User: The target is a DinB family protein from Actinomycetota, and the binder is an antibody Fv.

Target sequence: MDRDALLGREDEAWSAFVDAFAGLPDDRREVEGVVPGWSVKDLVWHCGYWADYVGDVLERISAGQPEPPDQDWEALNTMVAEDGKRLPWDEVIVAAERGRDRARAALIAMSDVTDAAASEFTDETFDHYEEHTAEIAAFAAAGKG

Starting Fv: VH: QVQLQESGPGLVKPSETLSLTCTVSGFSIIDYKLHWVRQAPGKGLEWLGVIESELITYYNTPFTSRLTISVDTSKNQFSLKLSSVTAADTAVYYCARGRIFSIKHWGQGTLVTVSS VL: EIVLTQSPDFQSVTPKEKVTITCRASQSIGDYLHWYQQKPDQSPKLLIKHVDIKMSGIPSRFSGSGSGTDFTLTINSLEAEDAATYYCQQSKTNIWTFGQGTKLEIK

What is the site like?

Reply: It is mostly helical and rich in acidic residues, including D123, E124, D127, E130 and E131. It also holds H46, H128 and H132, and a loop carrying V35, P36 and W38. All structures and outcomes here are model predictions, so experiments might disagree. HC and LC mark the binder's heavy and light chains, each numbered sequentially; unprefixed residues are the target's.

User: HC I100, in CDR-H3, rests against D127, H128 and E131. Which way does HC I100→Y shift affinity?

Reply: Sharply upward, the predictions say, making this the incumbent, the design that edits build on. Tyrosine keeps those contacts, reaches D123 and hydrogen-bonds to its backbone. These charged surroundings probably suit a side chain with a polar group better than pure hydrocarbon.

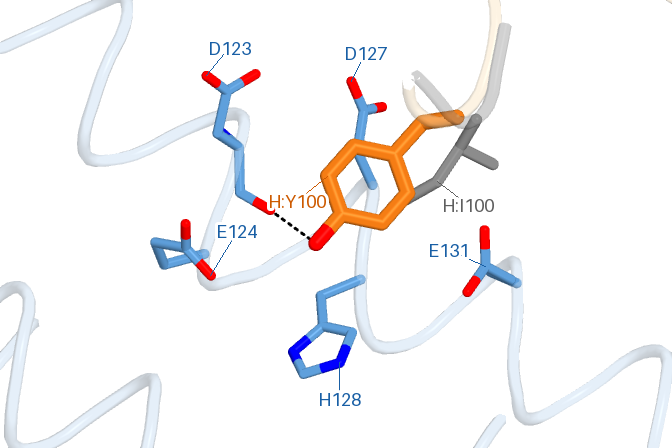
HC I100→Y, with the old side chain gray, the new one orange, and target residues D123, E124, D127, H128 and E131 blue. These views use one predicted model apiece and draw its polar contacts as dashes; a bond that most other predictions lack is treated as absent in the text.

User: Neighboring HC R99 forms a salt bridge with E124. Would binding be better or worse after HC R99→K?

Reply: Neither; predicted binding is similar, so the incumbent stays. Lysine pairs with both D123 and E124, while HC Y100 loses its bond to the D123 backbone. Either positive side chain seems to serve.

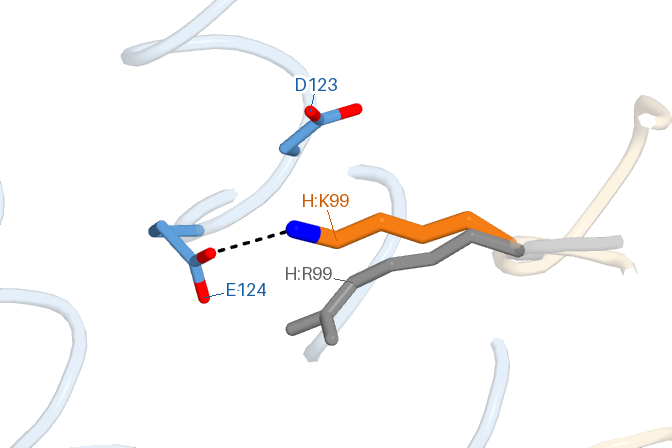
HC R99→K beside D123 and E124.

User: Is HC R99→E, at that same partner of E124, enhancing, neutral or detrimental?

Reply: Strongly detrimental in the predictions, so arginine stays. No reliable pose emerges, but glutamate would probably be repelled by D123 and E124.

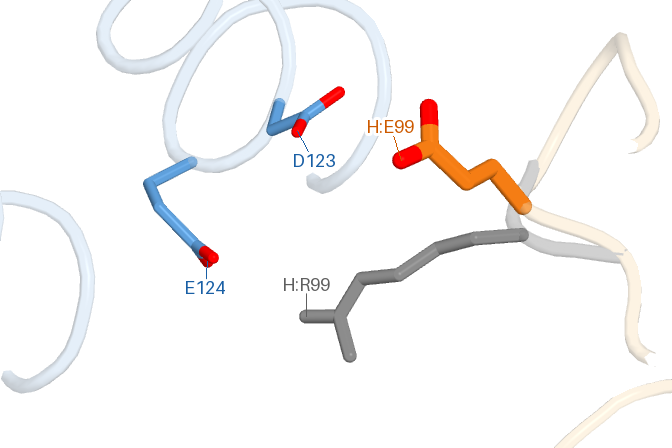
HC R99→E laid onto the earlier design's pose, with D123 and E124.

User: Framework residue LC K49 hydrogen-bonds to S119, touches T122 and pairs with D123. Where does LC K49→F send affinity?

Reply: Far downward, as modelled, and the edit is dropped. Phenylalanine still touches S119 and T122, but the hydrogen bonds and salt bridge vanish and the pose moves. Packing alone apparently cannot replace them.

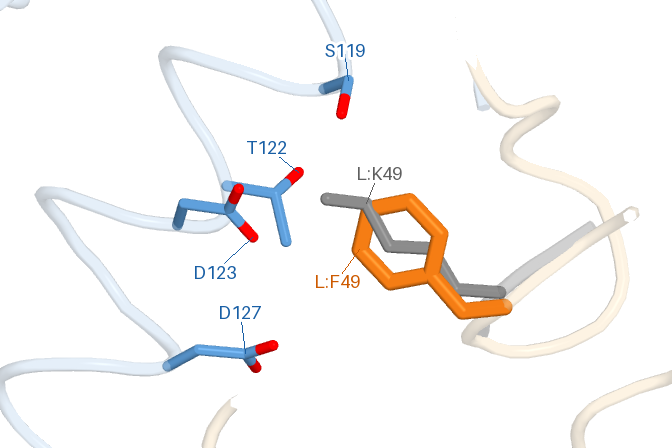
LC K49→F with S119, T122, D123 and D127.

User: HC I29, in CDR-H1, has no lasting target contact. Better or worse after HC I29→G?

Reply: Better, by prediction, and this becomes the incumbent. Glycine makes no steady contact either, but HC I30 now meets V35, W38 and H46, and HC D31 no longer sits near the like-charged E74. Removing a bulky side chain may let the loop settle differently.

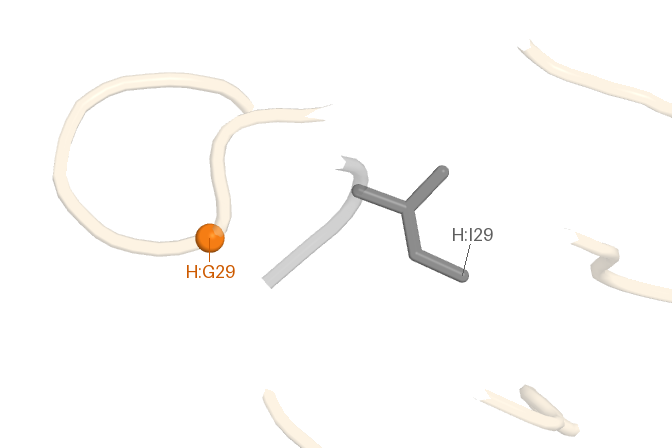
HC I29→G, with the old binder laid onto the new pose.

User: HC D31 now hydrogen-bonds to H46, H128 and H132. How would you classify HC D31→S?

Reply: Detrimental to predicted affinity, so aspartate stays. Serine holds none of the histidines, and HC I30 loses V35 and H46. It probably lacks the reach and charge that the cluster favors.

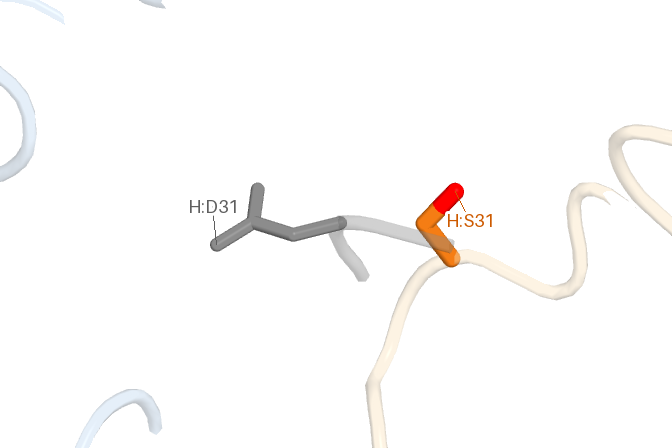
HC D31→S, with the old binder laid onto the new pose.

User: HC E52, in CDR-H2, lies near the similarly charged E131. Which direction does affinity take with HC E52→A?

Reply: Neither; it is expected to stay about level, and the incumbent stands. Alanine removes the like-charge pairing but contacts nothing steadily, and HC I30 loses touch with N77. That repulsion may cost little.

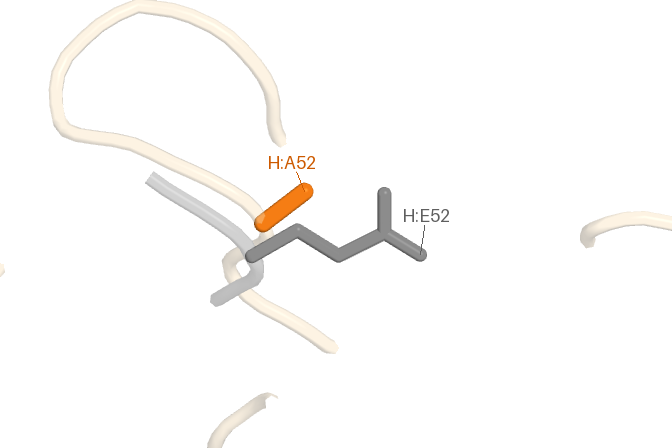
Close-up of HC E52→A.

User: HC G26, in CDR-H1, has no stable contact. Would HC G26→E bind better or worse?

Reply: Neither, as computed, so glycine stays. Glutamate also finds no partner, which may be why, although HC R99 loses a salt bridge to D123 seen in the incumbent.

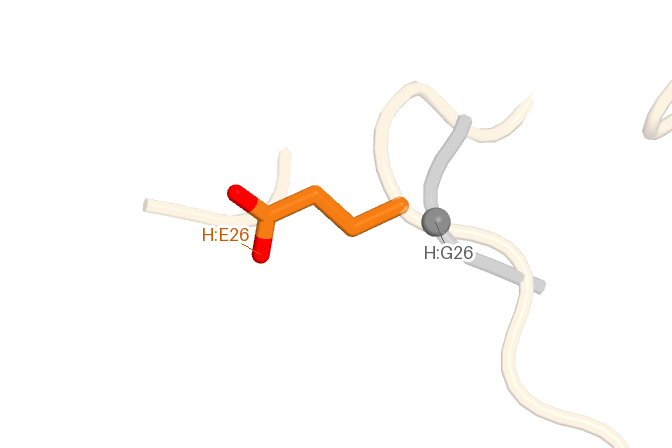
Close-up of HC G26→E.

User: HC Y100 lies against D123, D127, H128 and E131. Is HC Y100→N enhancing, neutral or detrimental?

Reply: Neutral in the predictions; tyrosine remains. Asparagine touches D127 and hydrogen-bonds to the D123 backbone, while its own backbone bonds to E131. An aromatic ring appears unnecessary here.

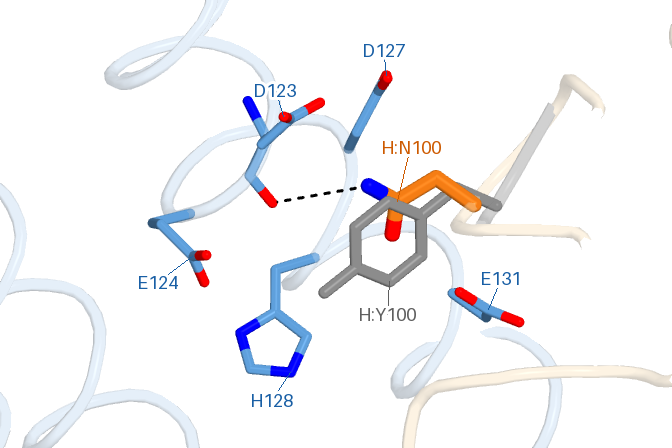
HC Y100→N among D123, D127, H128 and E131.

User: HC F27, in CDR-H1, only grazes E74. Which way does HC F27→H move affinity?

Reply: Neither way, by prediction, and the incumbent holds. Histidine sits more firmly against E74, but HC I30 loses H46, and the salt bridges from HC R99 to D123 and LC K54 to D115 disappear. These changes may cancel.

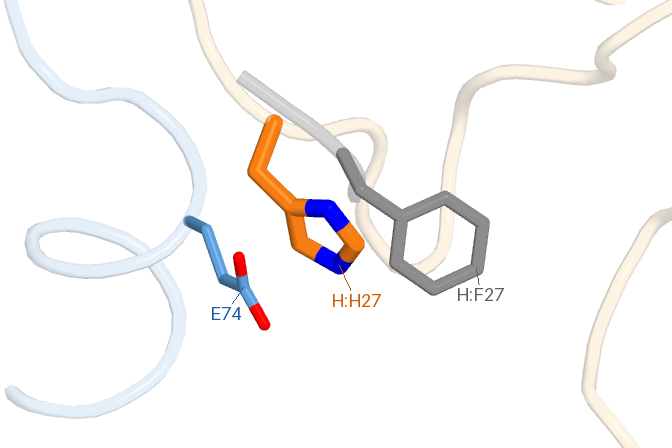
HC F27→H beside E74.

User: HC E54, in CDR-H2, has no persistent target contact. Better or worse with HC E54→N?

Reply: Better, as modelled, and it becomes the incumbent. Asparagine rests on E135, while HC S53 meets V35 and HC L55 meets P36. Shedding a negative charge probably lets this loop approach the acidic E135.

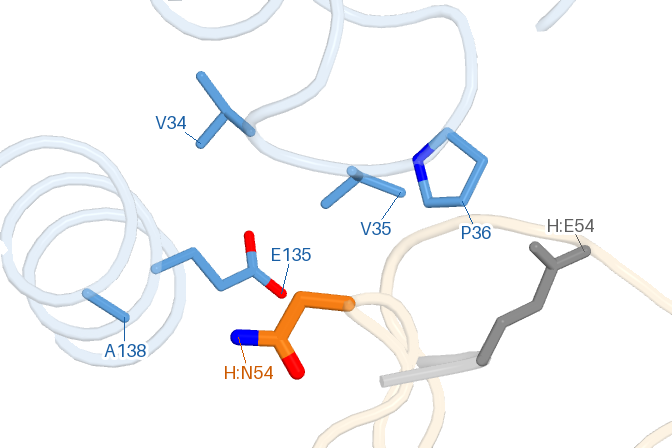
HC E54→N, with the old binder laid onto the new pose, near V35, P36 and E135.

User: HC G29 now brushes V35. How does HC G29→N classify?

Reply: Neutral for computed affinity, so glycine is kept. Asparagine skims V35 and E74, and HC S28 trades packing against E74 for a hydrogen bond. This suggests the earlier gain came from removing isoleucine rather than from anything unique to glycine.

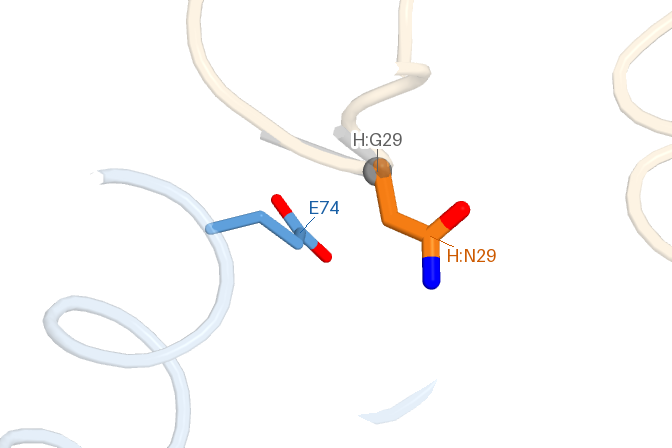
HC G29→N beside E74.

User: HC G26 now lightly touches E74. Does HC G26→A push affinity up or down?

Reply: Neither; predicted affinity is about the same, and the incumbent stays. Alanine's contact is equally faint, though HC N54 picks up V35. The position looks peripheral.

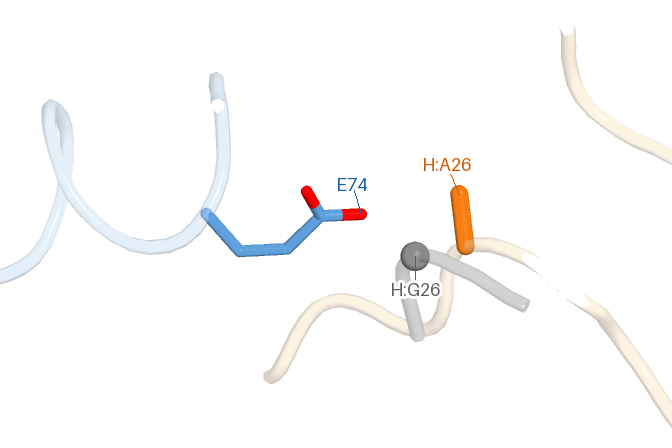
HC G26→A beside E74.

User: This round returns to HC Y100, still against D123, D127, H128 and E131. Better or worse after HC Y100→H?

Reply: Neither, the predictions suggest, so tyrosine stays. Histidine keeps most of the packing and hydrogen-bonds to E131 and the D123 backbone. Elsewhere, HC R97 pairs with E74, while HC D31 loses packing against H46 and H128. Another polar ring seems an adequate substitute.

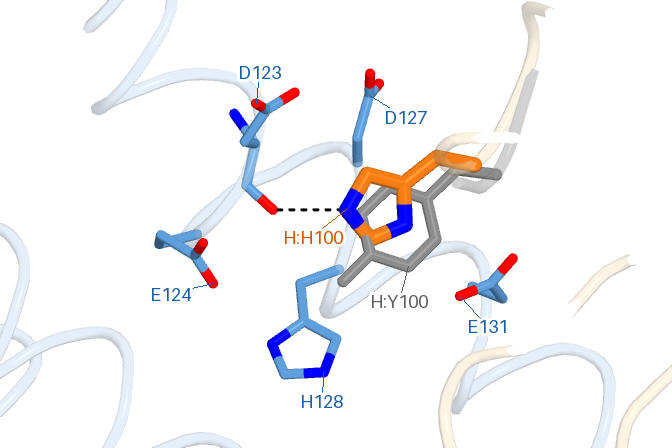
HC Y100→H among D123, D127, H128 and E131.

User: LC Y32, in CDR-L1, hydrogen-bonds to R9 and E130. Is LC Y32→K enhancing, neutral or detrimental?

Reply: Neutral, as modelled, and it is not adopted. Lysine forms a salt bridge with E130 but sits near the positive R9, so attraction and repulsion may balance.

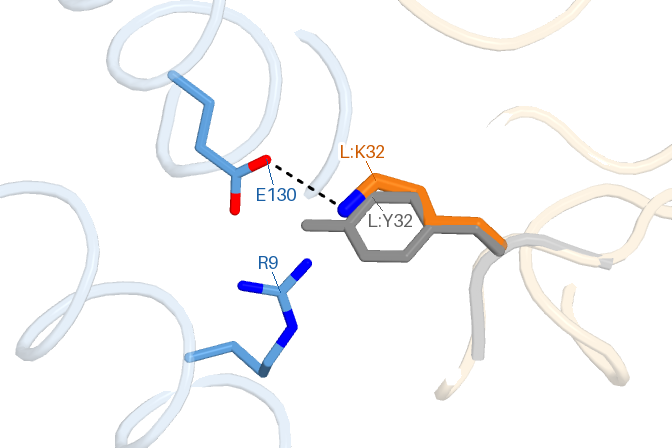
LC Y32→K with R9 and E130.

User: Given HC Y100's contacts with D123, D127, H128 and E131, which way does HC Y100→D shift affinity?

Reply: Neither way in the predictions, leaving the incumbent in place. Aspartate touches D127 and brings negative charge close to it and D123, while LC Y32 loses its bond to R9. The contacts don't explain why this is tolerated.

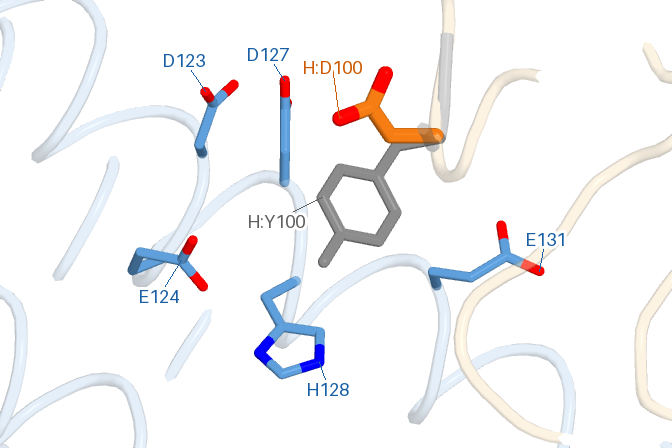
HC Y100→D among D123, D127, H128 and E131.

User: HC R99 still pairs with E124. Would this incumbent bind better or worse with HC R99→K?

Reply: Neither; similar binding is expected, and arginine stays. Lysine keeps the E124 salt bridge and touches D123, while LC Y32 loses its bond to R9. Again, charge seems to be what counts.

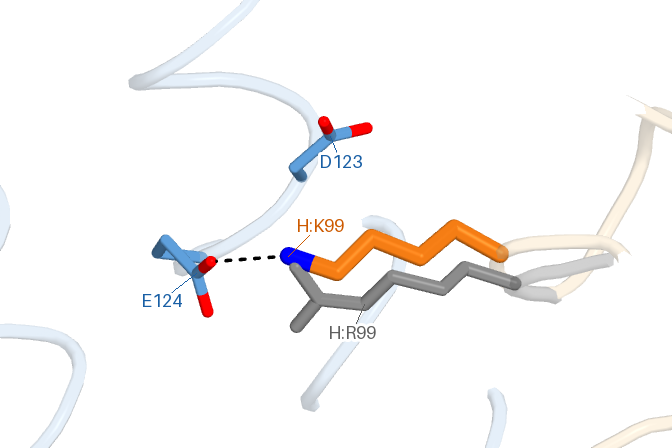
HC R99→K beside D123 and E124.

User: Which design ranks best overall?

Reply: The one carrying HC I29→G, HC E54→N and HC I100→Y. It is predicted to bind far better than the start, with a confidently modelled interface.

Its sequence: VH: QVQLQESGPGLVKPSETLSLTCTVSGFSGIDYKLHWVRQAPGKGLEWLGVIESNLITYYNTPFTSRLTISVDTSKNQFSLKLSSVTAADTAVYYCARGRYFSIKHWGQGTLVTVSS VL: EIVLTQSPDFQSVTPKEKVTITCRASQSIGDYLHWYQQKPDQSPKLLIKHVDIKMSGIPSRFSGSGSGTDFTLTINSLEAEDAATYYCQQSKTNIWTFGQGTKLEIK

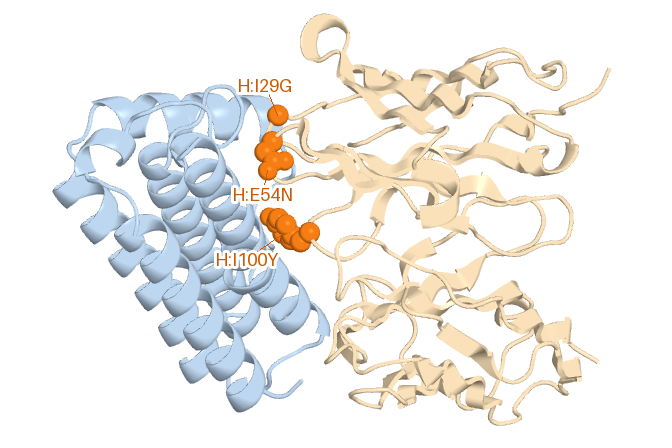
The whole final complex, target pale blue and binder pale orange, with side chains that differ from the start as orange spheres.

User: What does this target want from a binder?

Reply: The predictions favor positive charges facing D123 and E124: arginine or lysine at HC 99, and lysine at LC 49. They favor aspartate at HC 31 for the histidine cluster. At HC 100, tyrosine beats isoleucine, and asparagine, histidine and aspartate do about as well as tyrosine.

Glycine or asparagine at HC 29 and uncharged asparagine at HC 54 are also favored, probably because they let HC I30 and HC L55 reach the target's hydrophobic loop. The predictions argue against glutamate at HC 99 or HC 54, phenylalanine at LC 49, serine at HC 31, and isoleucine at HC 29 or HC 100.